# Nanobody mutations against the archaeal UPF0235 protein D7H99_01040

Target, UPF0235 protein D7H99_01040 (possibly a single domain of it): MTLDGQAILHVKVHPAAKEEGIIGYNEWSGELKIAVKAIAEGGKANKALIHVISKSFNLPKEAVEITTGLKLKSKKVKLSTTDIQQIKDIIERKLA

Starting nanobody, numbered sequentially like the target: QVQLQESGGGLVQAGDSLRLSCAASGRTSGITAMGWFRQAPGKEREFVAASGRRIEYADSVKGRFTISRNNAKNTVYLQMNSLKPEDTAVYYCVASELTVSSDPDRGNFTNYWGQGTQVTVSS

This is the structural model for those sequences.
Amino acid sequence: MTLDGQAILHVKVHPAAKEEGIIGYNEWSGELKIAVKAIAEGGKANKALIHVISKSFNLPKEAVEITTGLKLKSKKVKLSTTDIQQIKDIIERKLA
Amino acid sequence: QVQLQESGGGLVQAGDSLRLSCAASGRTSGITAMGWFRQAPGKEREFVAASGRRIEYADSVKGRFTISRNNAKNTVYLQMNSLKPEDTAVYYCVASELTVSSDPDRGNFTNYWGQGTQVTVSS
Repeated sequence: MTLDGQAILHVKVHPAAKEEGIIGYNEWSGELKIAVKAIAEGGKANKALIHVISKSFNLPKEAVEITTGLKLKSKKVKLSTTDIQQIKDIIERKLA
Repeated sequence: QVQLQESGGGLVQAGDSLRLSCAASGRTSGITAMGWFRQAPGKEREFVAASGRRIEYADSVKGRFTISRNNAKNTVYLQMNSLKPEDTAVYYCVASELTVSSDPDRGNFTNYWGQGTQVTVSS
């Protein structure tokens, strides 16, 4: 049995930040605000985003894919996981 | 699954103060933020204030409005001071629940809205 093993996150990337991680959300856009230390140059912010998400959700990098918005700060990120509730729980703890 | 009950609207004069309240009931354990939006006649609904991890205000109300929250009562308040005719609008309480979905067209949050309370500020 396969339960589609994925979650989709809508994120807004804040590059060149002093600290990295999940820093908030935007109710209008439904986006999570994620800060990365990397600058928005040559895909560096995208790689940093993948690492921050991988570490934040305890997923291998291969389970994290930016599916939309490679050149935009607003992105959709697919997480390959069967435990959607764990993803929700982690976000809630970081936003608390 | 979440119901919002607003109160405190009314007719006031410019310079007056008014306090809005909004109580959430139902399955409230998943609510991560509560706040207020407003809509004036002929205009799009606009953000006013929210209380979640951080407190945020629209620029047009900073310094005049204060949002506060009583988590034990699942209630959010909007203290509106120095009211102007431009503040006339229907004020909607909103509560935001985090949702995570496999649907790429859904955002990360489900919002619940109250029915709105009218605030009218006469000159």

All structures and effects described here were computed, and none was confirmed by experiment.

## Candidate 1: arginine in place of Ser101

With arginine in place of Ser101 in the binder's CDR3, predicted affinity fell. Neither this candidate nor the starting nanobody had a reliably modelled position on the target, so contacts could not explain the difference. The starting sequence remained the working design.

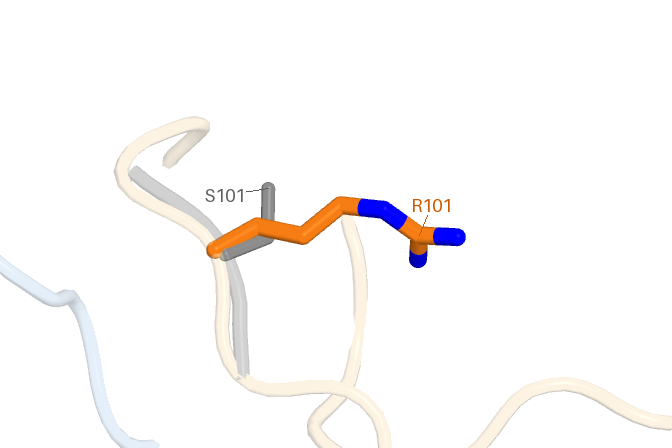
Arginine in place of Ser101, with no target residue near enough to draw; close-ups show old side chains in gray, new ones in orange and target residues in blue. Throughout, dashed lines are the polar contacts of just the one model drawn; the discussion ignores those that don't recur across predictions.

## Candidate 2: threonine in place of Val94 and Asn111, aspartate in place of Leu98 and Gly107

Threonine at positions 94 and 111 with aspartate at 98 and 107, all in CDR3, was computed to be unfavorable. The set traded hydrophobic side chains for polar ones and added negative charge, but the binding mode stayed uncertain and no single mutation could be blamed. None was kept.

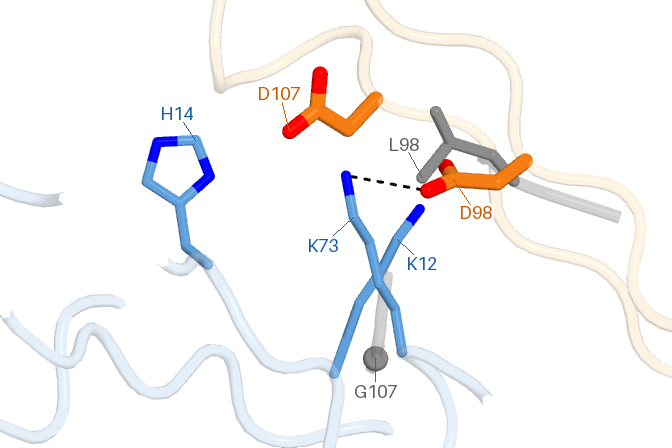
Aspartate in place of Leu98 and Gly107 near target Lys12, His14 and Lys73, with the old binder superimposed on the new pose.

## Candidate 3: threonine in place of Ser102 and Asp103, glycine in place of Arg106, leucine in place of Asn108

Predicted affinity rose when CDR3 took threonine at 102 and 103, glycine at 106 and leucine at 108. A well-defined complex now emerged. Leu108 lay against target Leu9, Leu32 and Ile91, a hydrophobic patch where strands meet a helix. Thr102 rested on target Ile84 and hydrogen-bonded through its backbone to target Gln6. The backbone of Gly106 bonded to target His10, while Thr103 only grazed target Gln6 and Ile8.

Leucine plausibly suited that patch better than polar asparagine, and glycine may have let the loop bend toward the target, though the credit belonged to the set. This became the working design.

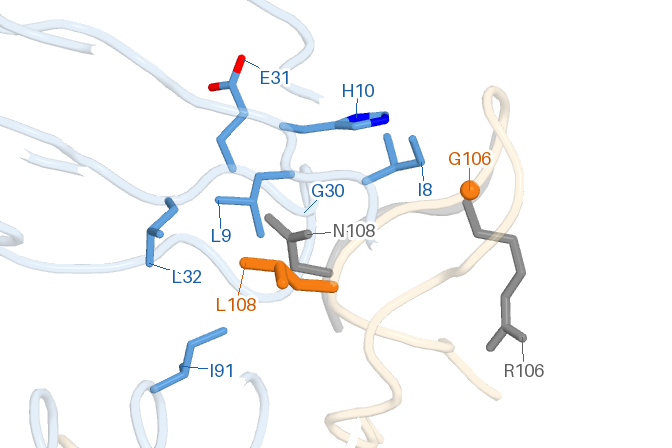
Leucine in place of Asn108 and glycine in place of Arg106, with target Ile8, Leu9, His10, Gly30, Glu31, Leu32 and Ile91.

## Candidate 4: glycine in place of Arg53, alanine in place of Val100

Glycine at 53 in CDR2 and alanine at 100 in CDR3 sent predicted affinity sharply down, and the complex was no longer well defined. Both original residues had leaned on the target's helical surface, Arg53 at Leu95 and Val100 at Ile84, Ile87 and Lys88. Shortening both probably removed too much packing, although their shares could not be separated. The pair was discarded.

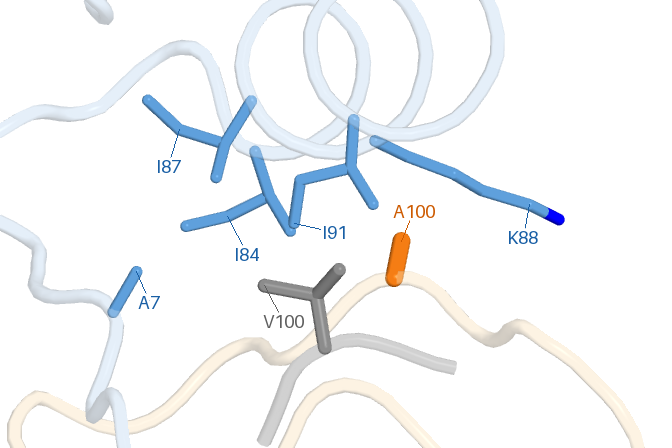
Alanine in place of Val100, superimposed on the earlier pose, with target Ala7, Ile84, Ile87, Lys88 and Ile91.

## Candidate 5: aspartate in place of Pro104

Aspartate in place of Pro104 in CDR3 left predicted affinity essentially unchanged. The hydrogen bond to target Lys76 survived, as suited a bond made by the binder's backbone, and binder Val100 gained contact with target Ala7. The negative charge formed no salt bridge with the lysine. Proline stayed.

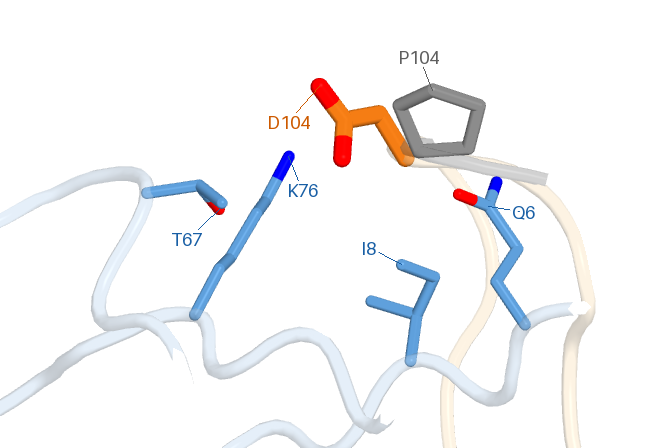
Aspartate in place of Pro104, with target Gln6, Ile8, Thr67 and Lys76.

## Candidate 6: glycine in place of Ala50, leucine in place of Asn111

Glycine at 50 in CDR2 together with leucine at 111 in CDR3 was expected to enhance affinity. Both original residues had contacted Trp28, in a target loop. Leu111 kept that contact, Gly50 retained only a light touch, and binder Ser96 gained a hydrogen bond to the backbone of target Glu27. Leucine may have given the indole ring a more hydrophobic neighbor while glycine gave it room, but neither was tested alone. Both entered the working design.

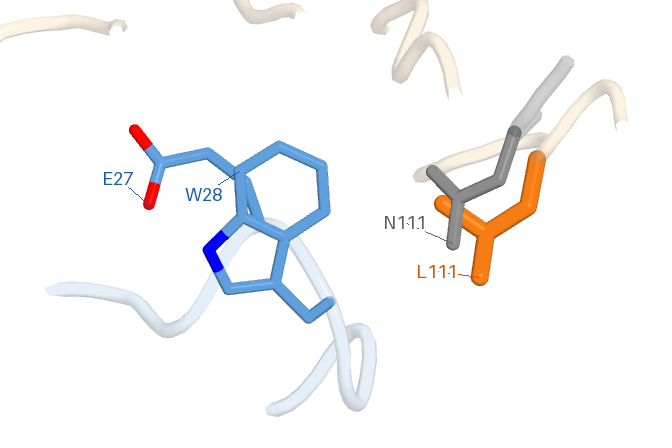
Leucine in place of Asn111, with target Glu27 and Trp28.

## Candidate 7: arginine in place of Thr102

Predicted affinity held about level with arginine in place of Thr102 in CDR3. Arginine preserved the backbone bond to target Gln6 and the packing against target Ile84. It also reached target Asp4 and bonded to the Gln6 backbone. The cost of immobilizing a long, flexible side chain may have offset these additions. Threonine was retained.

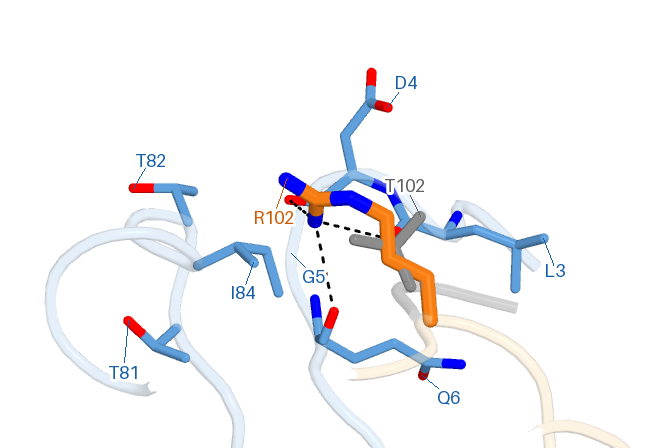
Arginine in place of Thr102, with target residues including Asp4, Gln6 and Ile84.

## Candidate 8: aspartate in place of Ser51

Aspartate in place of Ser51 in CDR2 was computed to be roughly neutral. Serine had only brushed target Trp28, and aspartate made no persistent contact, suggesting a peripheral position. The backbone of binder Arg53 gained a bond to target Glu27, but the mutation was not adopted.

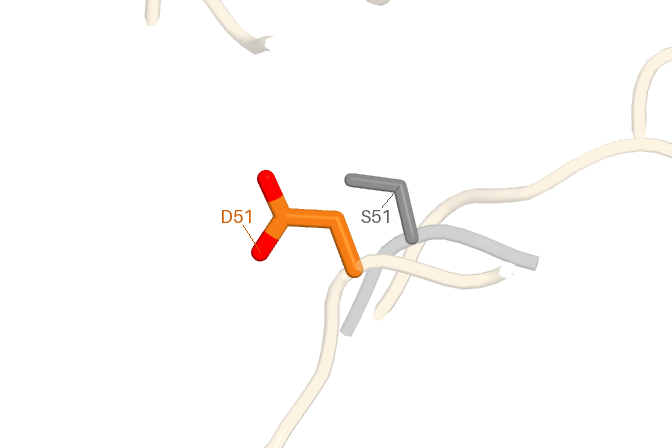
Aspartate in place of Ser51, with no target residue within drawing range.

## Candidate 9: alanine in place of Phe109

Alanine in place of Phe109 in CDR3 increased predicted affinity. The ring had pressed on target Tyr25 and Gly30, whereas alanine only skimmed these and Glu27. Its neighbors adjusted: the backbone of binder Leu108 bonded to target Tyr25, and binder Leu98 gained Tyr25 while losing target Ile91 and Glu92. Binder Val100 also reached target Ala7. The bulky ring had probably kept the rest of CDR3 from settling around Tyr25. Alanine was carried forward.

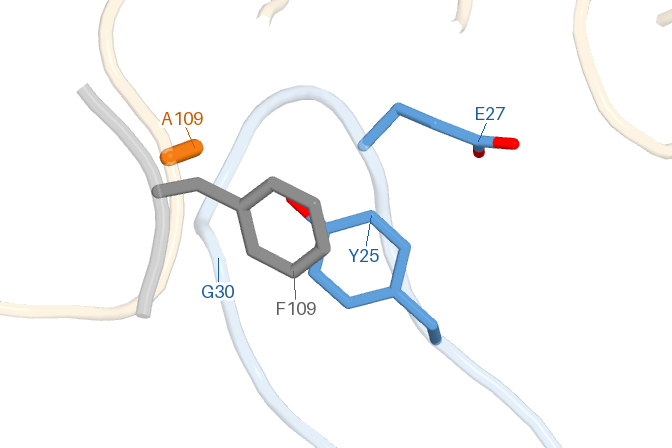
Alanine in place of Phe109, with target Tyr25, Glu27 and Gly30.

## Candidate 10: tyrosine in place of Arg53, serine in place of Glu97, threonine in place of Leu98, glycine in place of Ala109

Tyrosine at 53 in CDR2, with serine at 97, threonine at 98 and glycine at 109 in CDR3, was computed to be strongly unfavorable and left no dependable binding mode. Arg53 had packed against target Leu95, bonded to its backbone, and used its own backbone to bond to target Glu27. Leu98 had lain against target Tyr25 and Lys88. Glu97 and Ala109 had made only light contact, so positions 53 and 98 were the likelier causes, though unproven. The working design stood.

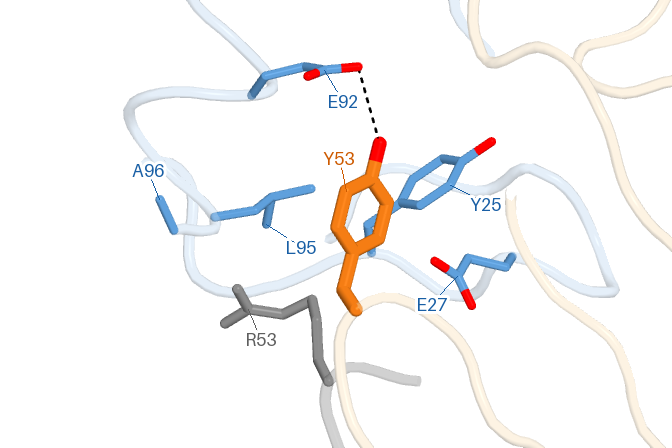
Tyrosine in place of Arg53, with target Tyr25, Glu27, Glu92, Leu95 and Ala96.

## Candidate 11: glutamine in place of Arg53, aspartate in place of Ser96

Predicted affinity decreased with glutamine at 53 in CDR2 and aspartate at 96 in CDR3. Gln53 kept the backbone bond to target Glu27 but lost all contact with target Leu95. Asp96 bonded to target Tyr25, giving up serine's bond to the Glu27 backbone and its packing on target Trp28. The lost contacts, or a negative charge placed against Glu27, could have accounted for the decline. Neither mutation was kept.

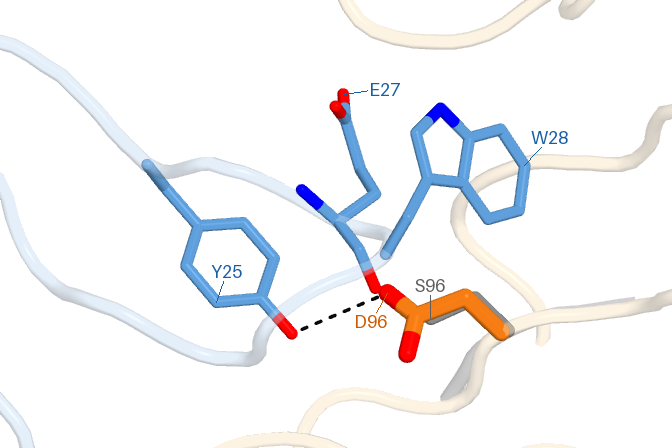
Aspartate in place of Ser96, with target Tyr25, Glu27 and Trp28.

## Candidate 12: isoleucine in place of Ser101

Isoleucine in place of Ser101 in CDR3 was expected to reduce affinity greatly. Both residues paired backbone to backbone with Ile8 in a target strand, so the contacts did not explain the loss. A branched hydrophobic side chain with no new packing partner may have suited this site poorly. Serine remained.

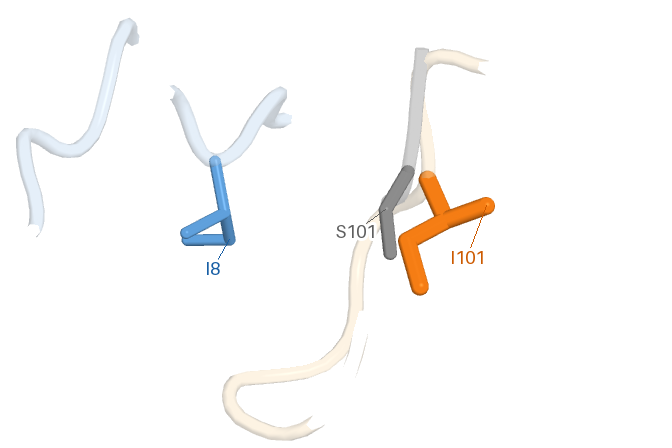
Isoleucine in place of Ser101, beside target Ile8.

## Candidate 13: arginine in place of Ser101

Arginine in place of Ser101, now in the remodelled CDR3, raised predicted affinity. The backbone pairing with target Ile8 persisted, and the backbone of binder Pro104 gained a bond to target His10. Binder Val100 lost target Ala7, and binder Glu56 came near the like charge of target Glu27.

Arginine added no contact of its own, so the benefit may have come through loop positioning. The same mutation had lowered predicted affinity in the starting nanobody, showing how much the surrounding sequence mattered. This time it joined the working design.

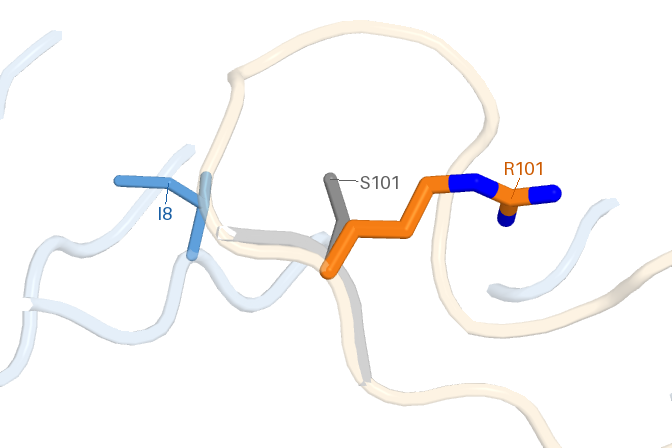
Arginine in place of Ser101, beside target Ile8.

## Candidate 14: serine in place of Ala33, histidine in place of Arg53, leucine in place of Gly107, phenylalanine in place of Leu108

Combining serine at 33 in CDR1, histidine at 53 in CDR2, and leucine at 107 and phenylalanine at 108 in CDR3 made predicted affinity fall steeply. The binder shifted on the target. Ser33 and His53 formed side-chain bonds to target Glu27, but His53 lost target Leu95. Position 107 left target His10, Ser29 and Gly30 for Lys88.

Leu108 had packed against target Leu9, Gly30, Leu32 and Ile91, with backbone bonds to Tyr25 and Gly30, whereas Phe108 made no lasting contact. Binder Val100, Arg101 and Thr102 also lost their links to target Ile87, Ile8 and Gln6, respectively. Added bulk may have dislodged CDR3, though no mutation was isolated. All were dropped.

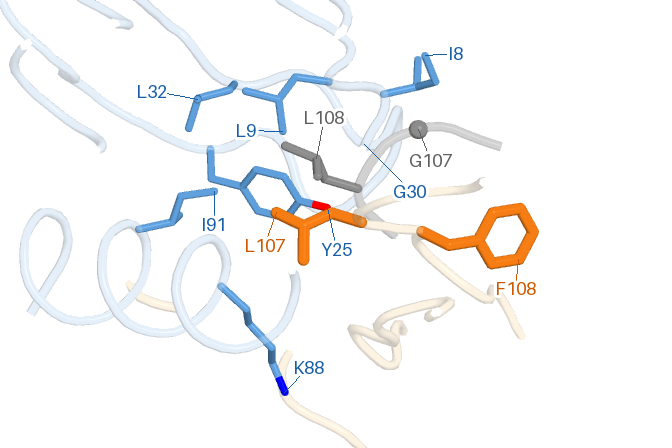
Phenylalanine in place of Leu108 and leucine in place of Gly107, with target residues including Leu9, Leu32, Lys88 and Ile91.

## Candidate 15: glutamate in place of Pro104

Glutamate in place of Pro104 in CDR3 made little difference to predicted affinity. The backbone bonds to target His10 and Lys76 held, while glutamate added packing on target Ile8 and Lys76 and a bond to Thr67. Binder Thr102 also settled against target Gln6. As with aspartate, the position seemed to work mainly through its backbone. Proline was retained.

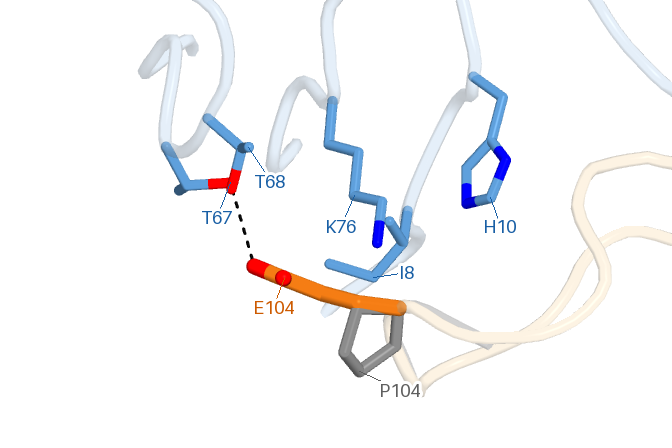
Glutamate in place of Pro104, with target Ile8, His10, Thr67, Thr68 and Lys76.

## Candidate 16: histidine in place of Leu108

Histidine in place of Leu108 in CDR3 caused a large fall in predicted affinity. It abandoned target Leu9, Leu32 and Ile91 to lie against His10, Ser29 and Gly30, bonding to His10 and the Ser29 backbone. Leucine's backbone bonds vanished, as did those from binder Arg53 to target Glu27 and binder Pro104 to target His10. Binder Thr32 gained a bond to Glu27, but the new polar contacts apparently could not replace an aliphatic anchor. Leucine stayed.

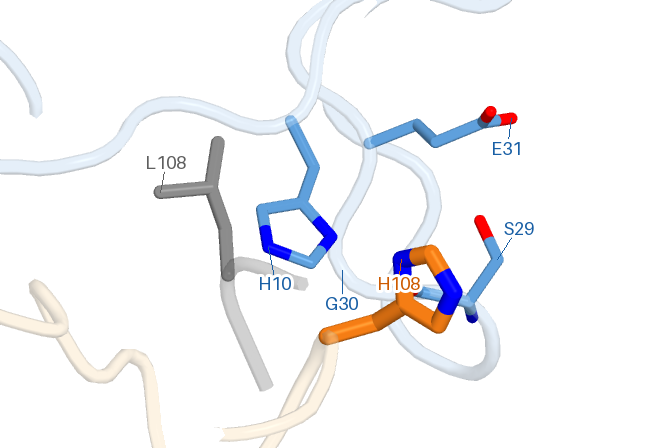
Histidine in place of Leu108 near target His10, Ser29, Gly30 and Glu31, with the old binder superimposed on the new pose.

## Candidate 17: tryptophan in place of Thr102

Tryptophan in place of Thr102 in CDR3 was computed to be highly unfavorable. It lay against target Met1 and Gln6, losing the backbone bond to Gln6 and the packing on target Ile84. Binder Pro104 also lost its bond to target His10. Since long but flexible arginine had been tolerated, the rigid, broad ring was probably the difficulty. The mutation was rejected.

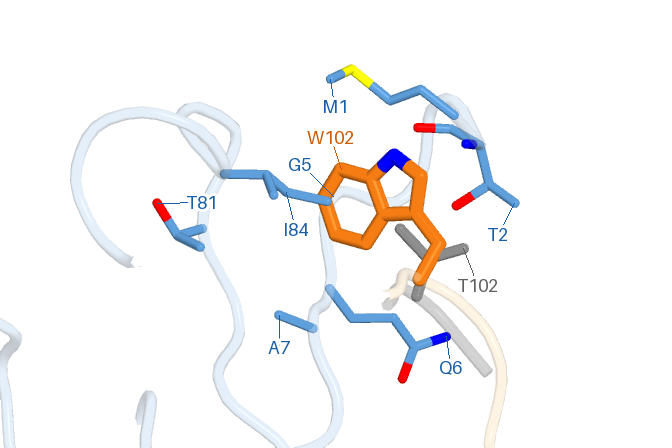
Tryptophan in place of Thr102, with target residues including Met1, Gln6 and Ile84.

## The final design

Candidate 13 was the best overall, with a confidently modelled interface and predicted affinity far above that of the starting nanobody. It carried Gly50, Arg101, Thr102, Thr103, Gly106, Leu108, Ala109 and Leu111.

Final sequence: QVQLQESGGGLVQAGDSLRLSCAASGRTSGITAMGWFRQAPGKEREFVAGSGRRIEYADSVKGRFTISRNNAKNTVYLQMNSLKPEDTAVYYCVASELTVRTTPDGGLATLYWGQGTQVTVSS

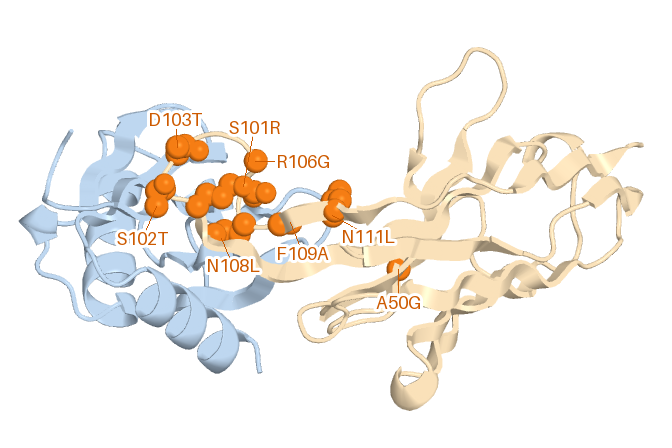
The final complex, with the target in pale blue, the binder in pale orange and the side chains that differ from the start as orange spheres.

## What the predictions favored against this target

The predictions favored a CDR3 that covered the target's hydrophobic surface with aliphatic side chains. Leucine at 108, on target Leu9, Leu32 and Ile91, had the clearest support. In the final model, binder Val100 lay on target Ile84, Ile87 and Lys88, and binder Leu98 on target Tyr25, Ile91 and Glu92. Small alanine was preferred to phenylalanine at 109.

Target Trp28 formed another anchor, surrounded by binder Ala33, Val94, Ser96, Leu111 and the framework residues Phe37 and Phe47. This argued for a mostly nonpolar cradle with room for the ring. Binder Arg53 linked neighboring target Glu27 to Leu95. Every candidate that replaced it lost predicted affinity, although each carried other mutations too.

Along the target's strands, backbone hydrogen bonds from binder 101 to Ile8, 102 to Gln6, and 104 to His10 and Lys76 appeared to matter more than extra side-chain contacts. Arginine was favored at 101 in the remodelled loop, threonine or arginine suited 102, and 104 accepted proline or either acidic residue. The predictions advised against isoleucine at 101, tryptophan at 102 and histidine at 108. On weaker evidence from combined mutations, they also discouraged bulk at 107 and 108, smaller residues at 98 and 100, and aspartate at 96 beside target Glu27.